Antibody substitutions against a Thorarchaeota YbjN domain protein

The starting design is an antibody Fv for which modelling finds no reliable placement on its target, a YbjN domain-containing protein from Candidatus Thorarchaeota. All structures here, and all verdicts on whether binding rises, falls or holds, are computed rather than measured.

Target sequence: MSKLDDIAALLDEIEIIYTREEAGLLMVWDTAQFDDLKVLILASPDENWIFITALFTKFSKIPQEEQHKLMYDMLVSSWKVNGVKFVITKDDYISVTAETNDTDLTGEELRTLIDNTVGACDVLATFTPGYGD

Starting Fv: VH: DVQLQESGPSLVKPSQTLSLTCSVTGDPDYYGPWSWIRKFPGNRLEYMGYVTVIGFPYYNPSLKSRISITRDTSKNQYYLDLNSVTTEDTATYYCANANDGYWGQGTLVTVSA VL: DIVLTQSPATLSVTPGNSVSLSCRASQSVKRFLHWYQQKSHESPRLLIKAASTRLSGIPSRFSGSGSGTDFTLSINSVETEDFGMYFCQQYYGQLLTFGGGTKLEIK

The predicted pose of the binder on its target:
Amino acid sequence: MSKLDDIAALLDEIEIIYTREEAGLLMVWDTAQFDDLKVLILASPDENWIFITALFTKFSKIPQEEQHKLMYDMLVSSWKVNGVKFVITKDDYISVTAETNDTDLTGEELRTLIDNTVGACDVLATFTPGYGD
Amino acid sequence: DVQLQESGPSLVKPSQTLSLTCSVTGDPDYYGPWSWIRKFPGNRLEYMGYVTVIGFPYYNPSLKSRISITRDTSKNQYYLDLNSVTTEDTATYYCANANDGYWGQGTLVTVSA
Amino acid sequence: DIVLTQSPATLSVTPGNSVSLSCRASQSVKRFLHWYQQKSHESPRLLIKAASTRLSGIPSRFSGSGSGTDFTLSINSVETEDFGMYFCQQYYGQLLTFGGGTKLEIK
Repeated sequence: MSKLDDIAALLDEIEIIYTREEAGLLMVWDTAQFDDLKVLILASPDENWIFITALFTKFSKIPQEEQHKLMYDMLVSSWKVNGVKFVITKDDYISVTAETNDTDLTGEELRTLIDNTVGACDVLATFTPGYGD
Repeated sequence: DVQLQESGPSLVKPSQTLSLTCSVTGDPDYYGPWSWIRKFPGNRLEYMGYVTVIGFPYYNPSLKSRISITRDTSKNQYYLDLNSVTTEDTATYYCANANDGYWGQGTLVTVSA
Repeated sequence: DIVLTQSPATLSVTPGNSVSLSCRASQSVKRFLHWYQQKSHESPRLLIKAASTRLSGIPSRFSGSGSGTDFTLSINSVETEDFGMYFCQQYYGQLLTFGGGTKLEIK
């Protein structure tokens, strides 16, 4: 019984549609800013953490003159939005990520993490160059 | 289109480290793992490990003390290091993006004194 | 470890006939099973995803079925290019595993 199996059972309970991928659970959301927003749920290798994450373009593809403002807006947004980080991954992706090591996670708590992550993706789109054509 | 290609030595001595590089061309629309898989003589396939889109490695427990899978996204490359090899590590090594079904051509590595 | 047992090990068939290849898991993997084809001197080719989903470009004569522990790959009217090795692979567990393979050969 894997951590992702436990999370999948919670998604079934709260009636969120997902697809099992080889390394995670994939959700697709239509939002105010996105058609078909991909949000992935992953477990850490030691099974102690889950991550709810969306990846966007590489930070290095943002025009240099816009990078400072983007980083500032991401940091401020991480403070303002509950339970979610706006980050640049070690692989240079702009990302929105929620995480928890809660061993007694409920379906309601999982829904809150997902809603916060999806909502933060819309926030990211409002200040990131090249989004919201 | 995405293409993967393995590179590295074809002959490695016992007790040394086997180091392979997977070079990726194209721009995959990717949410699946980047994997190393090997095929032994006799057609047995073994999943060695993978790294997720957020950089988490997962290793086959039989290899856990010897294996490292890493990425350098600035070069579009990912790497296999397998320490302390023996003749039982002789195999054809593949890199793969399993979610999209992309595989490299494979590289035969022989471990021999 | 989730063990996948493929049968038969070798299957001889005359082109035009239909075949079924079996993959049995040591525990339920739900529908999280892939089918691969590998011809001599080629890399594995993903045919069927998630037990039954045929990938784009895969001929309609290939189909997959099953869930839980018992899975079948069917090839209707085998063609000469279909000969080679077939592997199942599960991704239900964290440790991804392959079956031992079925060799599909002429005659």

H: and L: mark the antibody's heavy and light chains, each numbered sequentially; unprefixed residues belong to the target. Each design is built on and compared with the reference, the best so far.

Problem 1. With no reliable pose, the starting residues have no known partners. What do H:Y31Q, H:F56Y and H:A98K, spread over the three heavy CDRs, do together?

Solution. Predicted affinity is lower, and the starting design remains the reference. All three side chains become more polar, but the pose is still uncertain, so contacts offer no explanation.

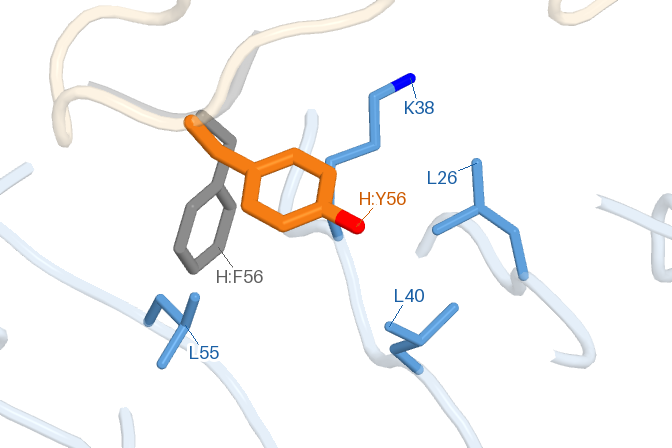
H:F56Y near Leu26, Lys38, Leu40 and Leu55, with the old binder overlaid on the new pose (old side chain gray, new orange, target blue). Here and below, any dashes link polar atoms that lie close in one sampled model; a bond that most other predictions lack is treated as absent in the text.

Problem 2. What follows from H:Y50R, H:I54Q and H:F56Y, which make CDR-H2 more polar?

Solution. The set is predicted to weaken binding and is dropped. Losing hydrophobic surface may hurt, though no dependable pose supports that inference.

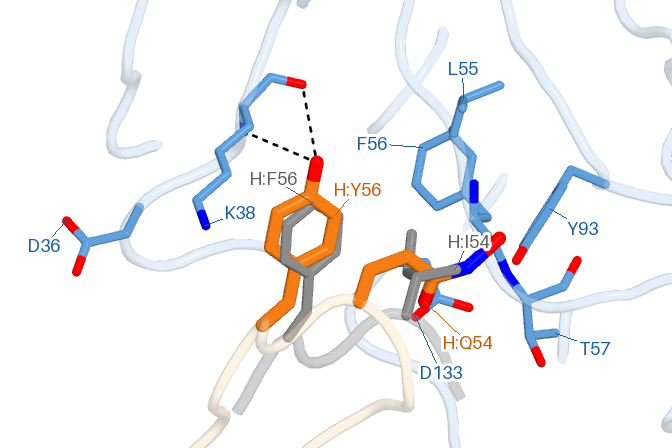
H:F56Y and H:I54Q near Asp36, Lys38, Leu55 and Tyr93, with the old binder overlaid on the new pose.

Problem 3. H:V53W adds a bulky ring to CDR-H2, and H:Y58F removes a hydroxyl. How does the pair fare?

Solution. It is predicted to be deleterious and is discarded. The placement stays unresolved, so added hydrophobic bulk is not enough here.

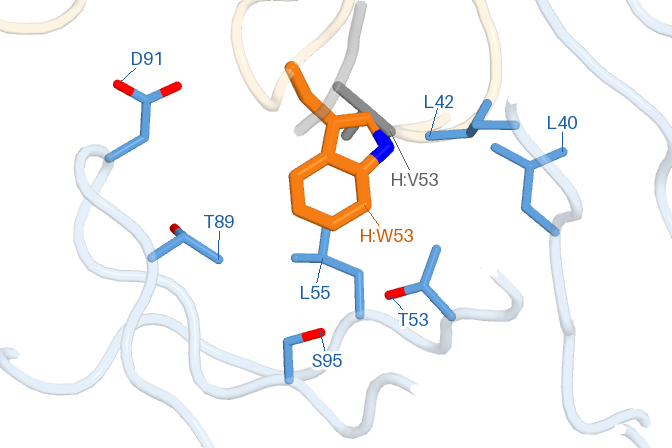
H:V53W beside Leu40, Leu42, Thr53 and Leu55.

Problem 4. What if H:Y58F is combined with L:Y91H and L:L96Y in CDR-L3?

Solution. Predicted affinity is lower, again without a trustworthy pose, and the reference stands. H:Y58F has not been tested alone, so it cannot be singled out.

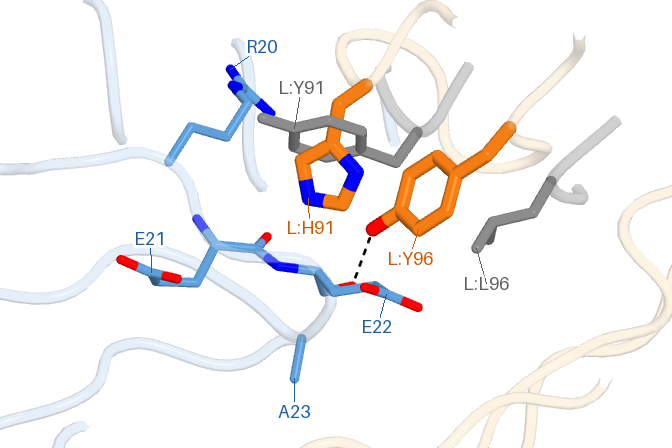
L:Y91H and L:L96Y beside Arg20, Glu21, Glu22 and Ala23.

Problem 5. What does H:Y50R, a positive charge in place of an aromatic ring, do by itself?

Solution. It is predicted to weaken binding and is not kept. The loss belongs to this substitution, but with no settled pose its cause is unclear.

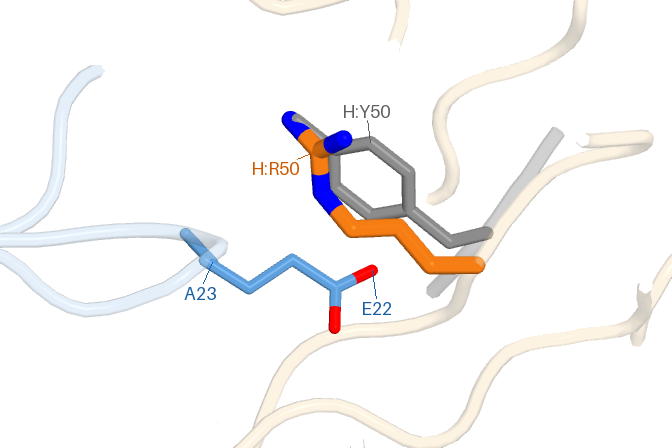
H:Y50R beside Glu22 and Ala23.

Problem 6. H:V53L lengthens an aliphatic side chain in CDR-H2, and L:F32Y adds a hydroxyl in CDR-L1. What is their effect?

Solution. Predicted affinity is much higher, and this design becomes the reference. A confident pose emerges, with H:Leu53 against Leu40 and Leu55 on the target's strands and L:Tyr32 against Arg20. Leucine plausibly reaches the hydrophobic patch more easily, while the tyrosine ring suits arginine's long side chain. Their shares of the gain cannot be separated.

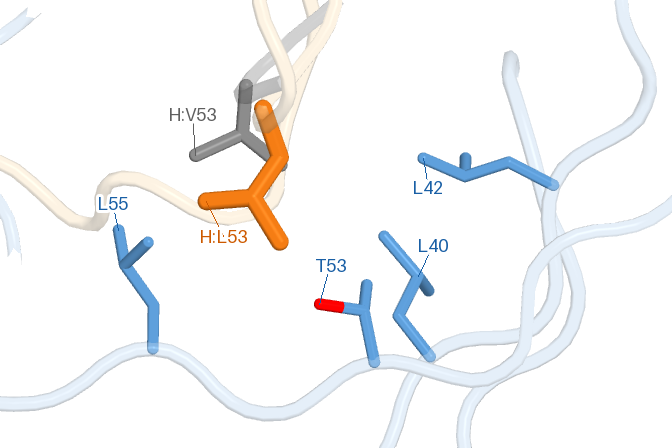
H:V53L beside Leu40, Leu42, Thr53 and Leu55.

Problem 7. H:Tyr30 in CDR-H1 only grazes Leu55 and Tyr93. What does H:Y30P do?

Solution. It is predicted to be beneficial and is carried forward. H:Pro30 packs against both residues, H:Tyr31 gains Leu55 packing and a hydrogen bond to the Lys38 backbone, and H:Leu53 reaches Leu42. The compact, rigid proline probably seats the loop better, outweighing the lost contact of H:Pro33 with Glu22 and the lost hydrogen bonds of H:Thr73 to Lys58 and Asp91.

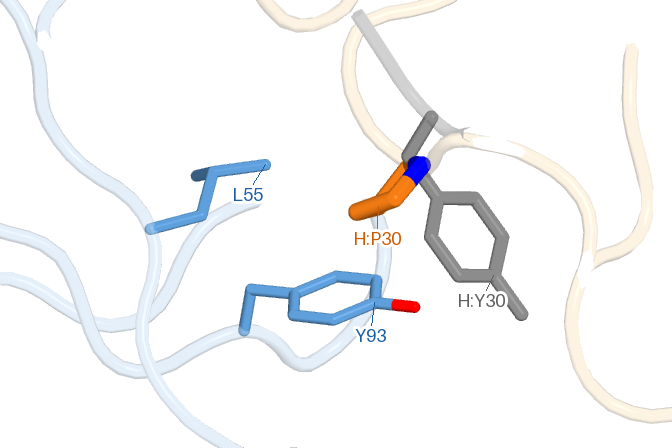
H:Y30P beside Leu55 and Tyr93.

Problem 8. H:Tyr31 lies against Lys38, Leu40 and Leu55 and hydrogen-bonds to the backbone of Lys38 and Leu55. L:Tyr91 lies along Arg20, Glu21 and Glu22, its backbone bonded to Arg20. What do H:Y31D and L:Y91T do?

Solution. Predicted affinity is far lower, the pose becomes unreliable, and both are rejected. A short, charged aspartate seems a poor match for the leucines and cannot reproduce tyrosine's reach, although the threonine may share the blame.

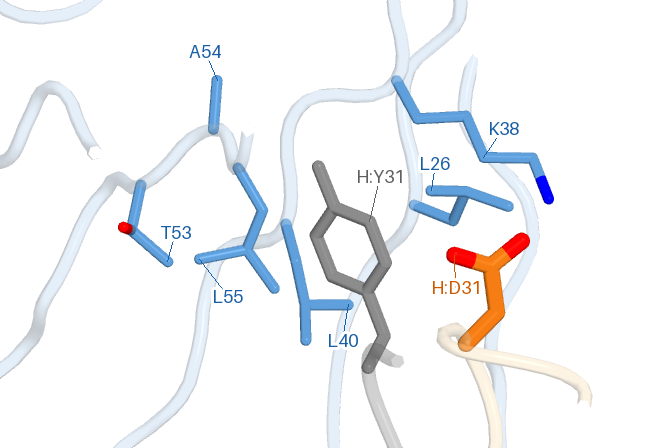
H:Y31D near Lys38, Leu40 and Leu55, with the variant overlaid on the earlier design's pose.

Problem 9. H:Leu53 contacts Leu42 and Thr53, H:Ile54 contacts Leu42 and Phe51, and H:Phe56 contacts Ser44, Pro45 and Phe51. What comes of H:L53V, H:I54L and H:F56I?

Solution. The trio is predicted to be neutral, leaving the reference in place. H:Val53 shifts to Leu55, H:Leu54 adds Thr53 to its partners, and H:Ile56 retains Pro45 and Phe51. This surface appears to accept various hydrophobic shapes, and leucine at H:53 is not indispensable in this combination.

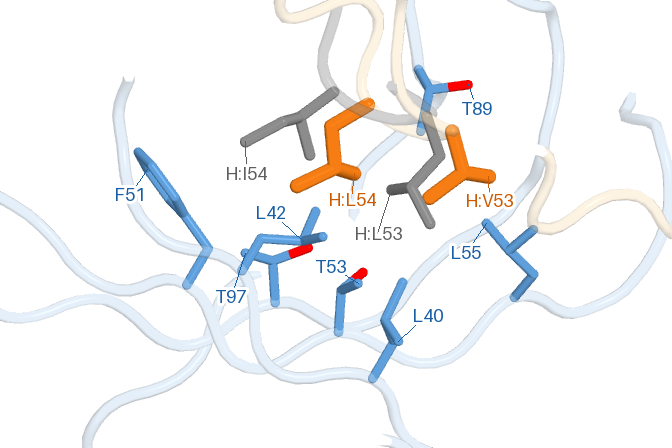
H:L53V and H:I54L beside Leu40, Leu42, Phe51, Thr53 and Leu55.

Problem 10. In the current reference, H:Tyr50 brushes Glu22 and Ala23. How does H:Y50R fare in this setting?

Solution. It is predicted to weaken binding and is set aside. The arginine only skims Glu22, forming no salt bridge. H:Pro33, H:Ser35 and H:Ala98 gain contacts with Glu22, but H:Tyr58 loses its hold on Ala43 and Pro45, and H:Asn99 its hydrogen bond to Glu21. The tyrosine may matter mainly by positioning its neighbours.

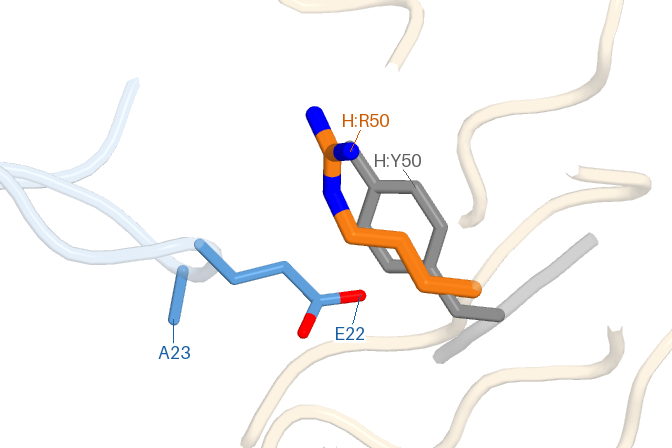
H:Y50R beside Glu22 and Ala23.

Problem 11. H:Ile54 rests on Leu42 and Phe51, H:Tyr58 on Ser44 and Pro45 with a hydrogen bond to the Ala43 backbone, and L:Tyr91 on Arg20 through Glu22. What about H:I54L, H:Y58R and L:Y91K?

Solution. Predicted affinity is about the same, so the reference is unchanged. H:Leu54 keeps the same partners, H:Arg58 trades the tyrosine's contacts for a salt bridge with Glu47, and L:Lys91 makes only glancing contact. The L:Lys30 salt bridge to Asp5 and the L:His34 hydrogen bond to Glu22 disappear, while H:Ser35 bonds to Glu22. Gains and losses may cancel. Since L:Tyr91 is replaceable here, H:Y31D looks the likelier culprit in design 8.

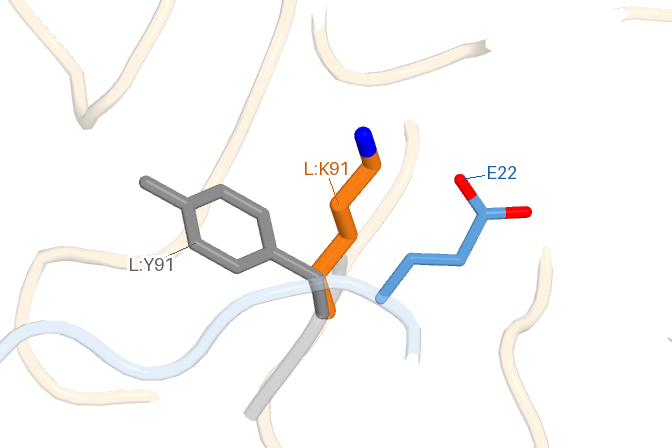
L:Y91K near Glu22, with the old binder overlaid on the new pose.

Problem 12. H:Gly32 and H:Gly55 have no lasting target contact, while L:Tyr92 packs against Asp5 and bonds to Arg20 through its backbone. What do H:G32A, H:G55D and L:Y92S do?

Solution. They are predicted to strengthen binding greatly, giving a new reference. H:Asp55 packs against Lys90 in a target loop and forms a salt bridge with it. L:Ser92 keeps the backbone bond, which needs no ring, and H:Ala32 makes no steady contact. The charge pair is the most visible explanation, but replacing glycines may also stiffen the loops, and no substitution is isolated.

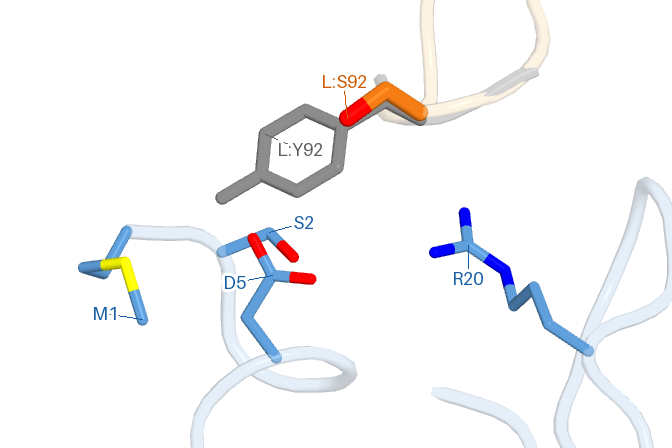
L:Y92S beside Met1, Ser2, Asp5 and Arg20.

Problem 13. H:Tyr50 lightly touches Glu22 and Ala23, and H:Leu53 now packs against Leu40, Leu42 and Thr53. What follows from H:Y50N and H:L53S?

Solution. The pair is predicted to be strongly deleterious and is dropped. H:Asn50 has no stable partner, and H:Ser53 merely skirts the leucine patch. H:Thr52 loses Leu42, and hydrogen bonds from L:His34 to Glu22 and L:Gln94 to Ser44 vanish. Serine is probably too small and polar for the patch, and losing the ring at H:50 may add to the cost.

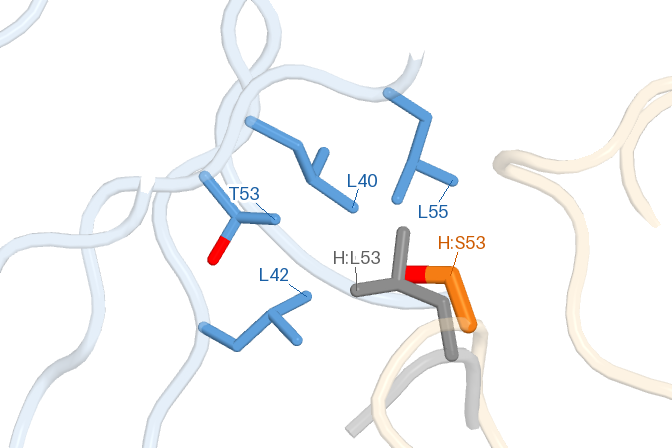
H:L53S beside Leu40, Leu42, Thr53 and Leu55.

Problem 14. H:Ala98 has slight contact with Glu22. L:Gln94 packs against Pro45 and Glu47 and hydrogen-bonds to Glu47 and the Ser44 backbone. How do H:A98L and L:Q94D fare?

Solution. Predicted affinity is much lower, and neither is kept. H:Leu98 packs against Glu22, while L:Asp94 loses the glutamine's bonds, touches Met1 and sits near the like-charged Glu47. H:Leu53 also loses Leu40 and Thr53, and L:Lys30 loses Asp5. Charge repulsion is a likely cause, though the larger leucine may also displace the antibody.

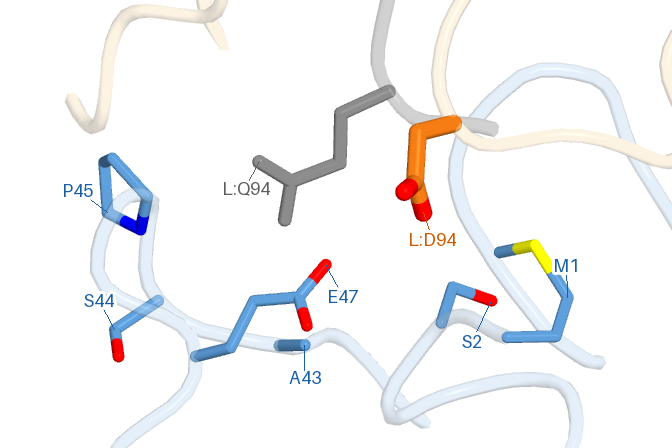
L:Q94D beside Met1, Ser44, Pro45 and Glu47.

Problem 15. H:Asn99 in CDR-H3 just reaches Glu21 and Glu22. What does the longer amide of H:N99Q do?

Solution. It is predicted to be neutral and is not adopted. H:Gln99 hydrogen-bonds to Glu21 and the Glu22 backbone, and H:Asp29 gains a salt bridge with Lys38. These additions do not explain the flat result; perhaps they only replace interactions with water.

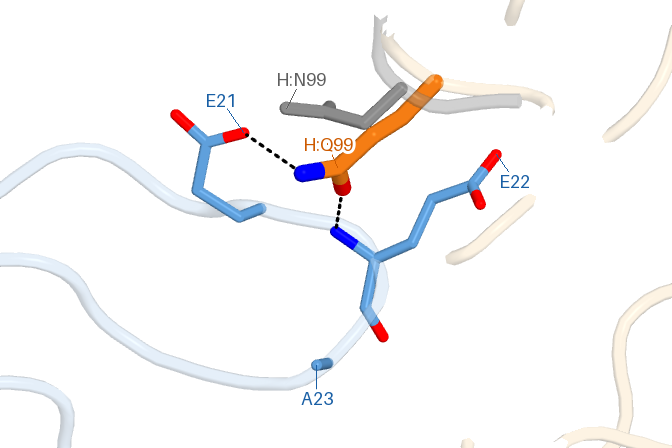
H:N99Q beside Glu21, Glu22 and Ala23.

The best design overall is design 12, carrying H:Y30P, H:G32A, H:V53L, H:G55D, L:F32Y and L:Y92S. Its modelled interface is confident, and its predicted affinity is far higher than at the start.

Its sequence: VH: DVQLQESGPSLVKPSQTLSLTCSVTGDPDPYAPWSWIRKFPGNRLEYMGYVTLIDFPYYNPSLKSRISITRDTSKNQYYLDLNSVTTEDTATYYCANANDGYWGQGTLVTVSA VL: DIVLTQSPATLSVTPGNSVSLSCRASQSVKRYLHWYQQKSHESPRLLIKAASTRLSGIPSRFSGSGSGTDFTLSINSVETEDFGMYFCQQYSGQLLTFGGGTKLEIK

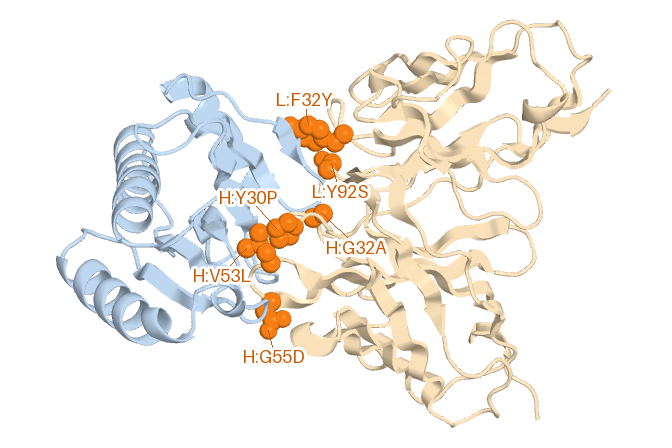
The final complex, with the target pale blue, the binder pale orange and side chains differing from the start as orange spheres.

The predictions favor hydrophobic cover for the strand surface of Leu40, Leu42, Phe51, Leu55 and Tyr93. That means proline at H:30, tyrosine at H:31, whose hydroxyl can also bond to the target backbone, and medium or large hydrophobic side chains at H:53, H:54 and H:56, where exact shape seems negotiable.

Around this patch they favor matched polar partners: aspartate at H:55 for Lys90, H:Arg71 for Asp91, L:Lys30 for Asp5, L:His34 for Glu22, and glutamine at L:94 for Ser44 and Glu47. L:Tyr32 and the backbone of L:91 and L:92 hold Arg20, with serine sufficient at L:92. H:Tyr58 holds Ala43 and Pro45, and H:Tyr50 is best retained despite its light contact.

They disfavor arginine at H:50 and, on evidence from combined substitutions, small polar or acidic side chains over the leucines and an acid beside Glu47. Extra hydrogen bonds alone do not guarantee higher predicted affinity.